An antibody Fv against an alphaproteobacterial transposase

The surface this antibody covered on the transposase, from Alphaproteobacteria, centred on a helix near the C-terminus and the tail following it, flanked by other helices and loops. It mixed hydrophobic side chains with charged ones. All structures and binding effects here are computed predictions, not experimental findings.

Target sequence: MLRRLLAQRLAQIERQVARVEATMHALVASDAEPVARLDILVSIPGISIASATALLADMPELGAITGKEAAALAGLAPMSRQSGQWQGQERIQGGRRAVRQALFMPTLCAIQHKSAARAKFEDLVQAGKPRKVAVTAVMRKLIVLANALLRDRLKWAPEPA

Starting antibody: VH: EVQLLESGGGLVQPGGSLRLSCAASGFTISGYSMSWVRQAPGKGLELVSDIKIKLRNYATYYSDSVKDRFTISRDDSKNTLYLQMNSLRAEDTAVYYCTVPLFYNGDYWGQGTLVTVSS VL: DIQLTQSPSSLSASVGDRVTITCRASQSLIYAFLNNLHWYQQKPGKAPKLLIYRASTLQSGVPSRFSGSGSGTDFTLTISSLQPEDFATYYCQHRGDYGATFGGGTKVEIK

Predicted structure:
Amino acid sequence: MLRRLLAQRLAQIERQVARVEATMHALVASDAEPVARLDILVSIPGISIASATALLADMPELGAITGKEAAALAGLAPMSRQSGQWQGQERIQGGRRAVRQALFMPTLCAIQHKSAARAKFEDLVQAGKPRKVAVTAVMRKLIVLANALLRDRLKWAPEPA
Amino acid sequence: EVQLLESGGGLVQPGGSLRLSCAASGFTISGYSMSWVRQAPGKGLELVSDIKIKLRNYATYYSDSVKDRFTISRDDSKNTLYLQMNSLRAEDTAVYYCTVPLFYNGDYWGQGTLVTVSS
Amino acid sequence: DIQLTQSPSSLSASVGDRVTITCRASQSLIYAFLNNLHWYQQKPGKAPKLLIYRASTLQSGVPSRFSGSGSGTDFTLTISSLQPEDFATYYCQHRGDYGATFGGGTKVEIK
């Protein structure tokens, strides 16, 4: 049991290292714009270089789409599986699992610190939402945030008091 | 050094056409959304049009005041943004700015090109 | 559509004065935890220059006498001690997924 969990963690780390190395090779071969995108994402509290690399690798359109499209492509859109007015849209992808995995730890980190993300999480739980639903809602806000920062070429900045 | 240089402005009669160009240097435009913003004499700033990158199939946005008369386009191989202006009216008289958000906490604006529509 | 209302439309002030300019949005500009409201300075004959982004963050190279505050729908640009180079027109701006909206501008003139 424990030995199997360590092997799974090691494999995960190795895949993330390979993604970071591939991104760094691309950055060395190109101008400064790809470095700026990575640095913008890493500026978000809780997003590591590995998480940022995974986001850019698995959602290269990030920053060039709408916030709704980013959430839908990550499988985090609140109404993505509802029928009617949205028939024939994004339900088929079920989202990008790798993107959700890359956002999970940053989301938990954001909820643990005094922040707007924590406030949103607590409001949802107080309103009776399951904790998993509340985490997913914050995760959706984080991919929309990442999209907006890349769109504007602006780093994260702390909210004013 | 990053520079945006607009050209193609001038005097034109109502109903006429004009094509603006924005030549970029110091960076490649292919990774950036770009915009045209205008300012009529003594007036405020107004977004004219926006164009996305190739990954977004060069999707465009137009303000209602210019929709169906103006066409934004880009040639990434020439590092140039364009604005085709047709059916020009007196209210289109303005300085036209090319603008792009670039790197960390900034955007860039050209110096503008004046378009005057009068008889 | 989002509309931005600036006030005052113009003001006269002396060097050393504290100047306050407001911008009100027709709806909340909070988007993914960001206050998407930016402030620009424009001098006559020049292109606009970004001063403050996301309500309160100074752009690189902007003097510390400039500050921004506010959240959601109500925002303020403050110049703590007006300098001769600060006589200009100031615009607030919101940028969304598509398009952008500017406030009407506030002209700051020498008294």

Residues are numbered sequentially along each chain. The starting antibody was the first running best.

The light-chain A32->Y/D97->E mutant ranked far worse and could not be placed reliably on the target. A32 had rested against target V144 and L145, where tyrosine may be too bulky. D97 had formed a salt bridge with target R151 and a hydrogen bond to the G67 backbone, a geometry the longer glutamate might disturb.

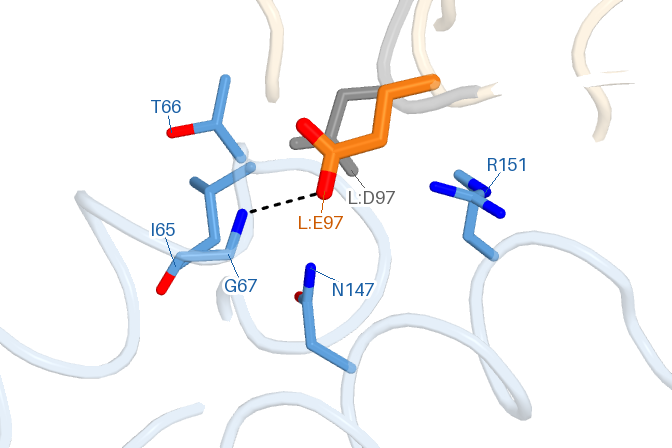
Light-chain D97->E near target T66, G67 and R151, with the old side chain gray, the new one orange and target residues blue. Only one of the repeated predictions is pictured each time, with dashes for its possible hydrogen bonds; a bond that most other predictions lack is treated as absent in the text.

Heavy-chain Y104->P/light-chain A32->R was predicted to destabilize the complex severely, leaving its arrangement uncertain. Y104, in CDR-H3, had lain against target A36 and I40 and hydrogen-bonded to D39 and the R153 backbone. Proline lacks both the aromatic ring and the backbone NH, while arginine would bring charge to a hydrophobic spot.

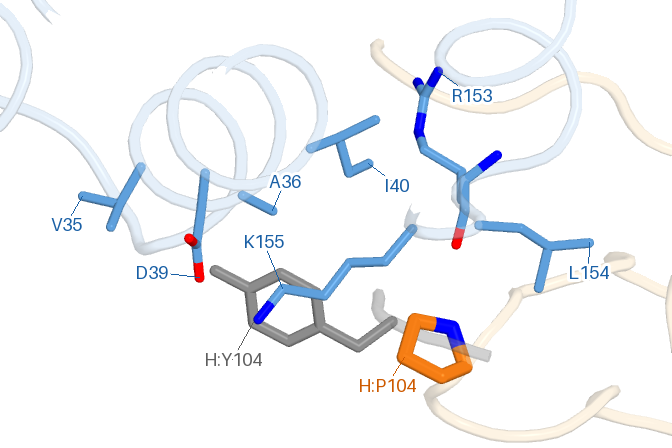
Heavy-chain Y104->P laid onto the earlier pose, near target A36, D39, I40 and R153.

With heavy-chain L55->T/Y104->L, predicted binding was greatly reduced and no dependable pose emerged. L55 had touched target E61. Leucine at 104 kept hydrophobic character but could not supply the tyrosine's hydrogen bond to target D39.

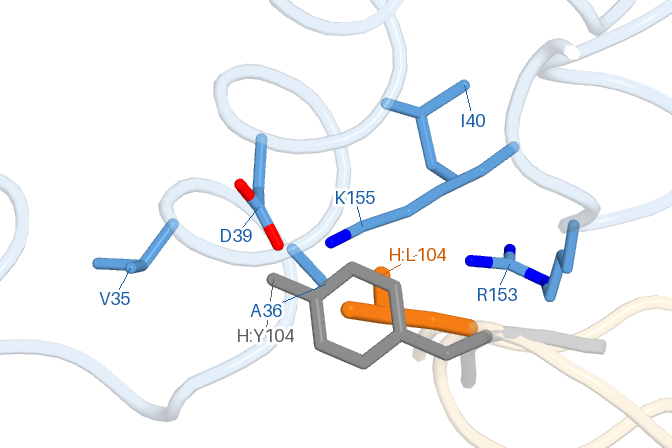
Heavy-chain Y104->L near target A36, D39 and I40.

Heavy-chain Y104->W/light-chain S56->V was predicted to be strongly deleterious, again without a settled pose. Tryptophan may have fitted poorly against target A36 and I40 despite being aromatic, but the change at S56, beside target P160, could also have contributed.

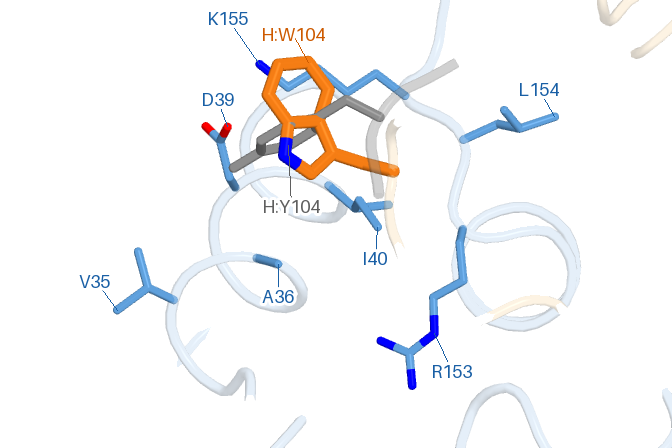
Heavy-chain Y104->W near target A36, D39, I40 and R153.

The heavy-chain F103->S/light-chain F33->L mutant ranked much worse, and its position was unresolved. F103 had only grazed target R153, whereas F33 had sat against target A116, A117, K120 and K141. Losing that broad ring seemed the likelier cause, though neither mutation was tried alone.

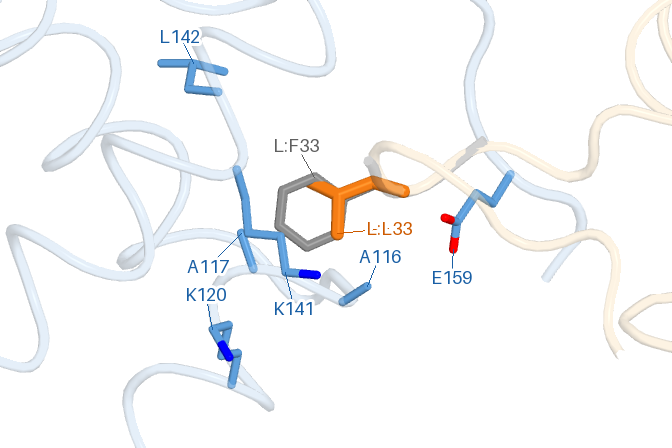
Light-chain F33->L near target A116, A117, K120 and K141.

Heavy-chain L102->S/light-chain G96->D was predicted to stabilize the complex and became the running best. L102 had hardly reached target R153. Serine hydrogen-bonded to the target R151 backbone, contacted D152 and used its own backbone to bond to R153, suggesting that a small polar residue suited this helix end. D96 lost the glycine's backbone hydrogen bond to target R151, while heavy-chain Y104 traded target D39 and K155 for contacts with E33 and R153.

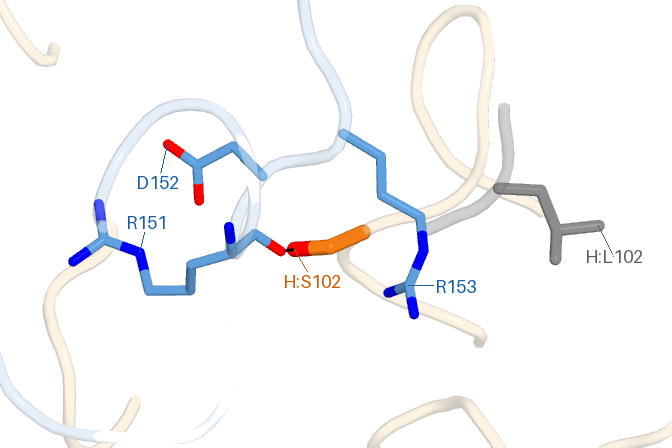
Heavy-chain L102->S near target R151, D152 and R153, with the old binder laid onto the new pose.

Predicted binding fell sharply with heavy-chain G106->Y/light-chain L34->D/Y53->R, which had no trustworthy pose. Light-chain L34 had met target L145 and L149, and framework Y53 had covered target L154, so charges now replaced the partners of these leucines. Tyrosine also added bulk where G106 had skimmed target L154.

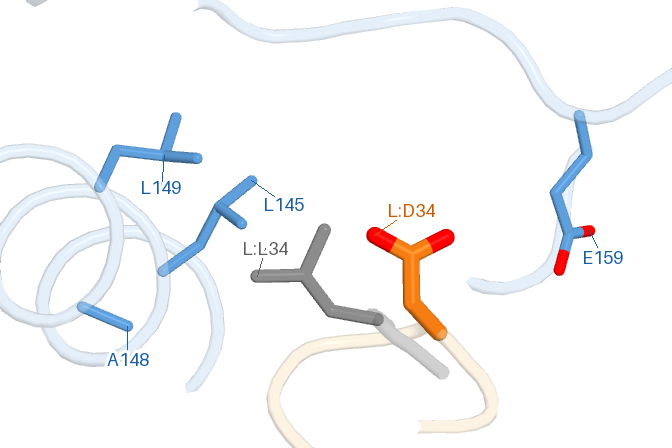
Light-chain L34->D near target L145, A148 and L149.

Heavy-chain Y32->K/light-chain R54->V/R95->W ranked far below the running best and could not be positioned with confidence. Y32 had hydrogen-bonded to target E33 and leaned on R153, which might repel a lysine. Valine could not keep the salt bridge from R54 to target D152, and R95 had made only marginal contact with target R151.

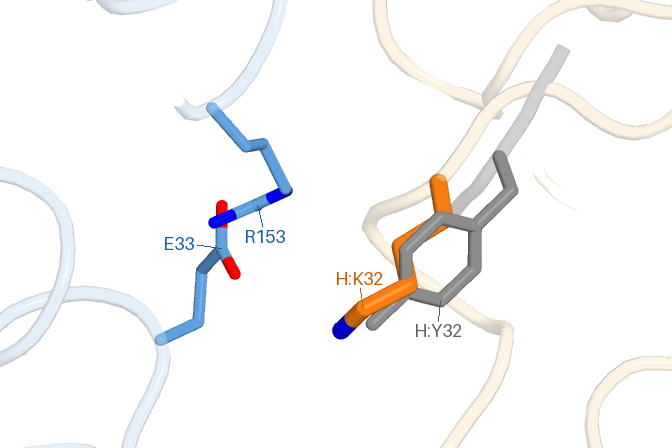
Heavy-chain Y32->K near target E33 and R153.

Light-chain Y53->S/D97->N was predicted to be highly deleterious, and its binding mode was unclear. Serine removed the ring that had covered target L154. Asparagine kept the aspartate's shape but not the charge needed for a salt bridge with target R151.

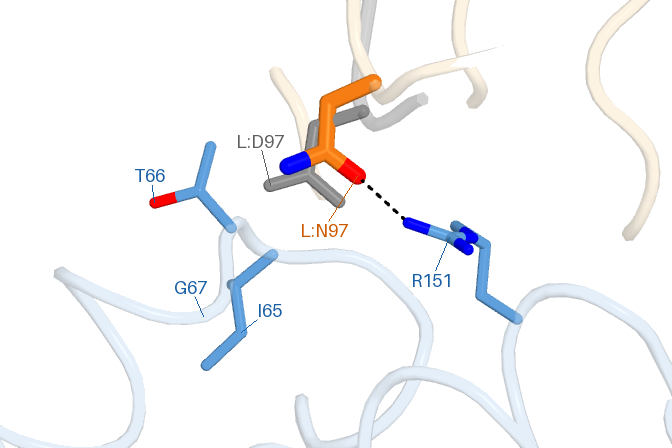
Light-chain D97->N near target T66, G67 and R151.

For heavy-chain S102->K/Y104->Q/light-chain S56->I, predicted binding was much reduced. Lysine lost the serine's hydrogen bonds to target R151 and R153, and glutamine gave up the tyrosine's contacts with target E33, A36 and I40. Both merely brushed the region around target D152 and R153, and isoleucine did not maintain the contact with target P160.

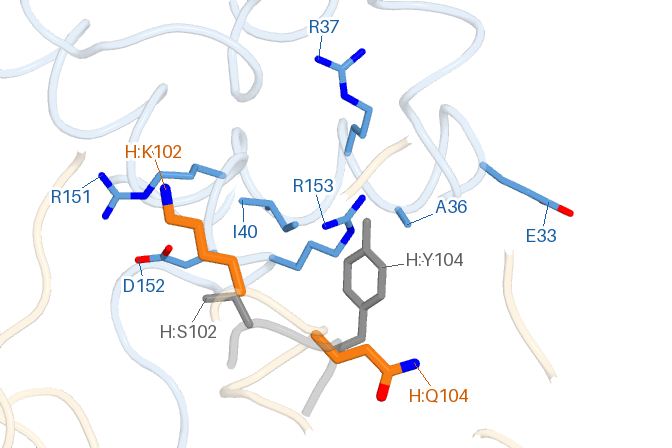
Heavy-chain Y104->Q and S102->K near target E33, A36, I40 and R151 to R153.

The heavy-chain Y32->V/light-chain D96->V mutant ranked far worse, with no reliable placement. Valine could neither hydrogen-bond to target E33 nor offer a flat ring to R153. D96 had scarcely met target R151, so its contacts explained little.

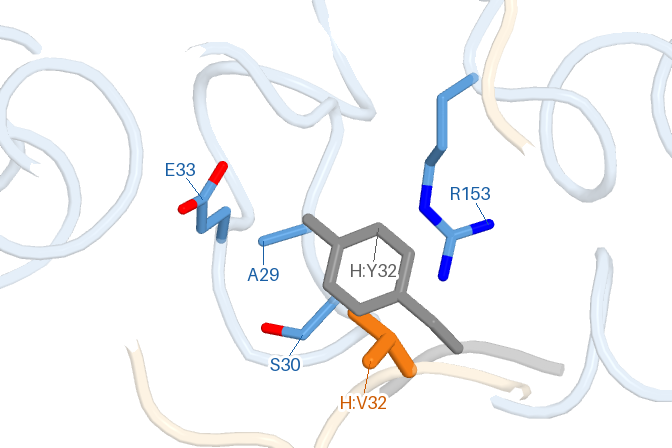
Heavy-chain Y32->V near target E33 and R153.

Heavy-chain F103->R/light-chain Y98->V was predicted to destabilize the complex markedly. Arginine, like phenylalanine, stayed at the fringe of target D152 and R153, while valine lost the tyrosine's contact with target T66. Heavy-chain S102 also lost its hydrogen bonds and Y104 its contact with target E33, hinting that CDR-H3 had shifted.

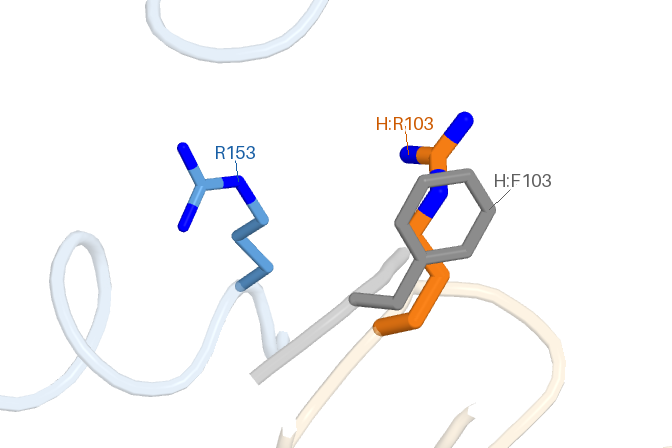
Heavy-chain F103->R near target R153.

Heavy-chain F103->G/light-chain N36->D was predicted to be beneficial and became the running best. N36 had only skirted target R151 and D152. Aspartate formed a salt bridge with R151, which plausibly outweighed its closeness to the like-charged D152. Glycine remained as peripheral as phenylalanine, while heavy-chain L55 gained contact with target A64, and light-chain F33 with target K120.

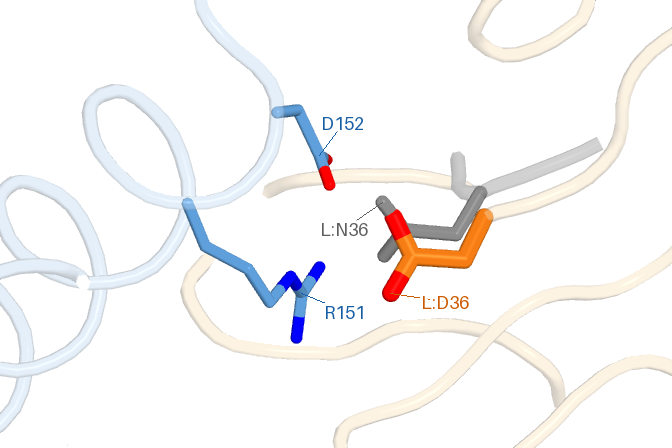
Light-chain N36->D near target R151 and D152.

Light-chain R54->Y/S56->F/D96->G improved predicted binding and became the running best. Y54 replaced the salt bridge to target D152 with a hydrogen bond, kept contact with L154 and reached L149. Where serine had by then only grazed target P160, F56 lay along P158, E159 and P160. Aromatic rings suit leucine and proline surfaces, which may explain the gain, although no mutation was isolated. Position 96 returned to glycine, still with little contact to target R151.

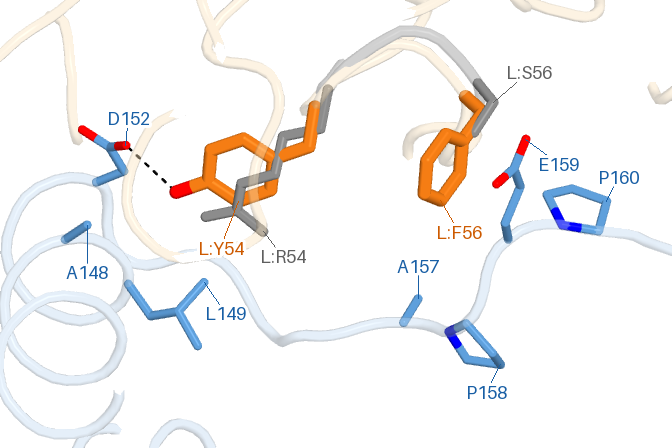
Light-chain R54->Y and S56->F near target L149, D152 and P158 to P160.

This mutant was the best overall, ranking far better than the start with a confidently predicted interface. It carried heavy-chain L102->S/F103->G and light-chain N36->D/R54->Y/S56->F.

Final antibody: VH: EVQLLESGGGLVQPGGSLRLSCAASGFTISGYSMSWVRQAPGKGLELVSDIKIKLRNYATYYSDSVKDRFTISRDDSKNTLYLQMNSLRAEDTAVYYCTVPSGYNGDYWGQGTLVTVSS VL: DIQLTQSPSSLSASVGDRVTITCRASQSLIYAFLNDLHWYQQKPGKAPKLLIYYAFTLQSGVPSRFSGSGSGTDFTLTISSLQPEDFATYYCQHRGDYGATFGGGTKVEIK

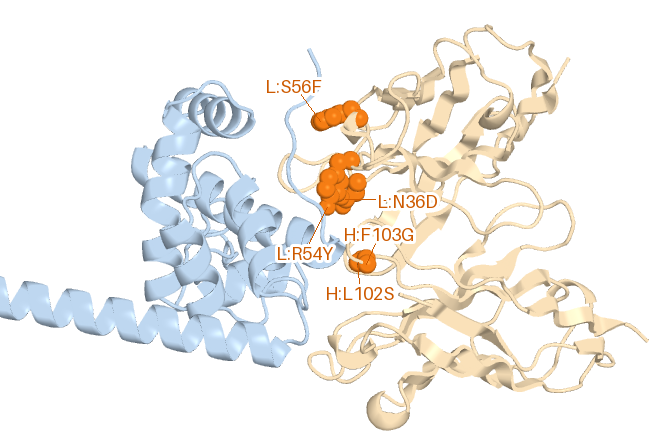
The final complex, with the target pale blue, the binder pale orange and side chains that differ from the start as orange spheres.

Because mutations always came in groups, preferences at single positions remain inferences. The predictions favored a hydrophobic light-chain face against the target helix carrying K141 to L149, made of Y31, small A32, aromatic F33 and L34. They favored further light-chain rings at 53, 54 and 56 along target L149, L154 and the proline-containing tail, and at 98 against target T66. Target R151 was best matched by light-chain aspartates at 36 and 97. On the heavy chain, the favored pattern was serine at 102 for backbone hydrogen bonds, glycine at 103, and tyrosines at 32 and 104 beside target R153, with the unvaried R56 pairing with target E69.

The predictions argued against putting charge on the target's hydrophobic patches, enlarging light-chain A32 or heavy-chain S102, and lengthening or neutralizing light-chain D97. They also disfavored replacing heavy-chain Y32 or Y104, or light-chain F33, Y53 or Y98, since every mutant that did so ranked far worse.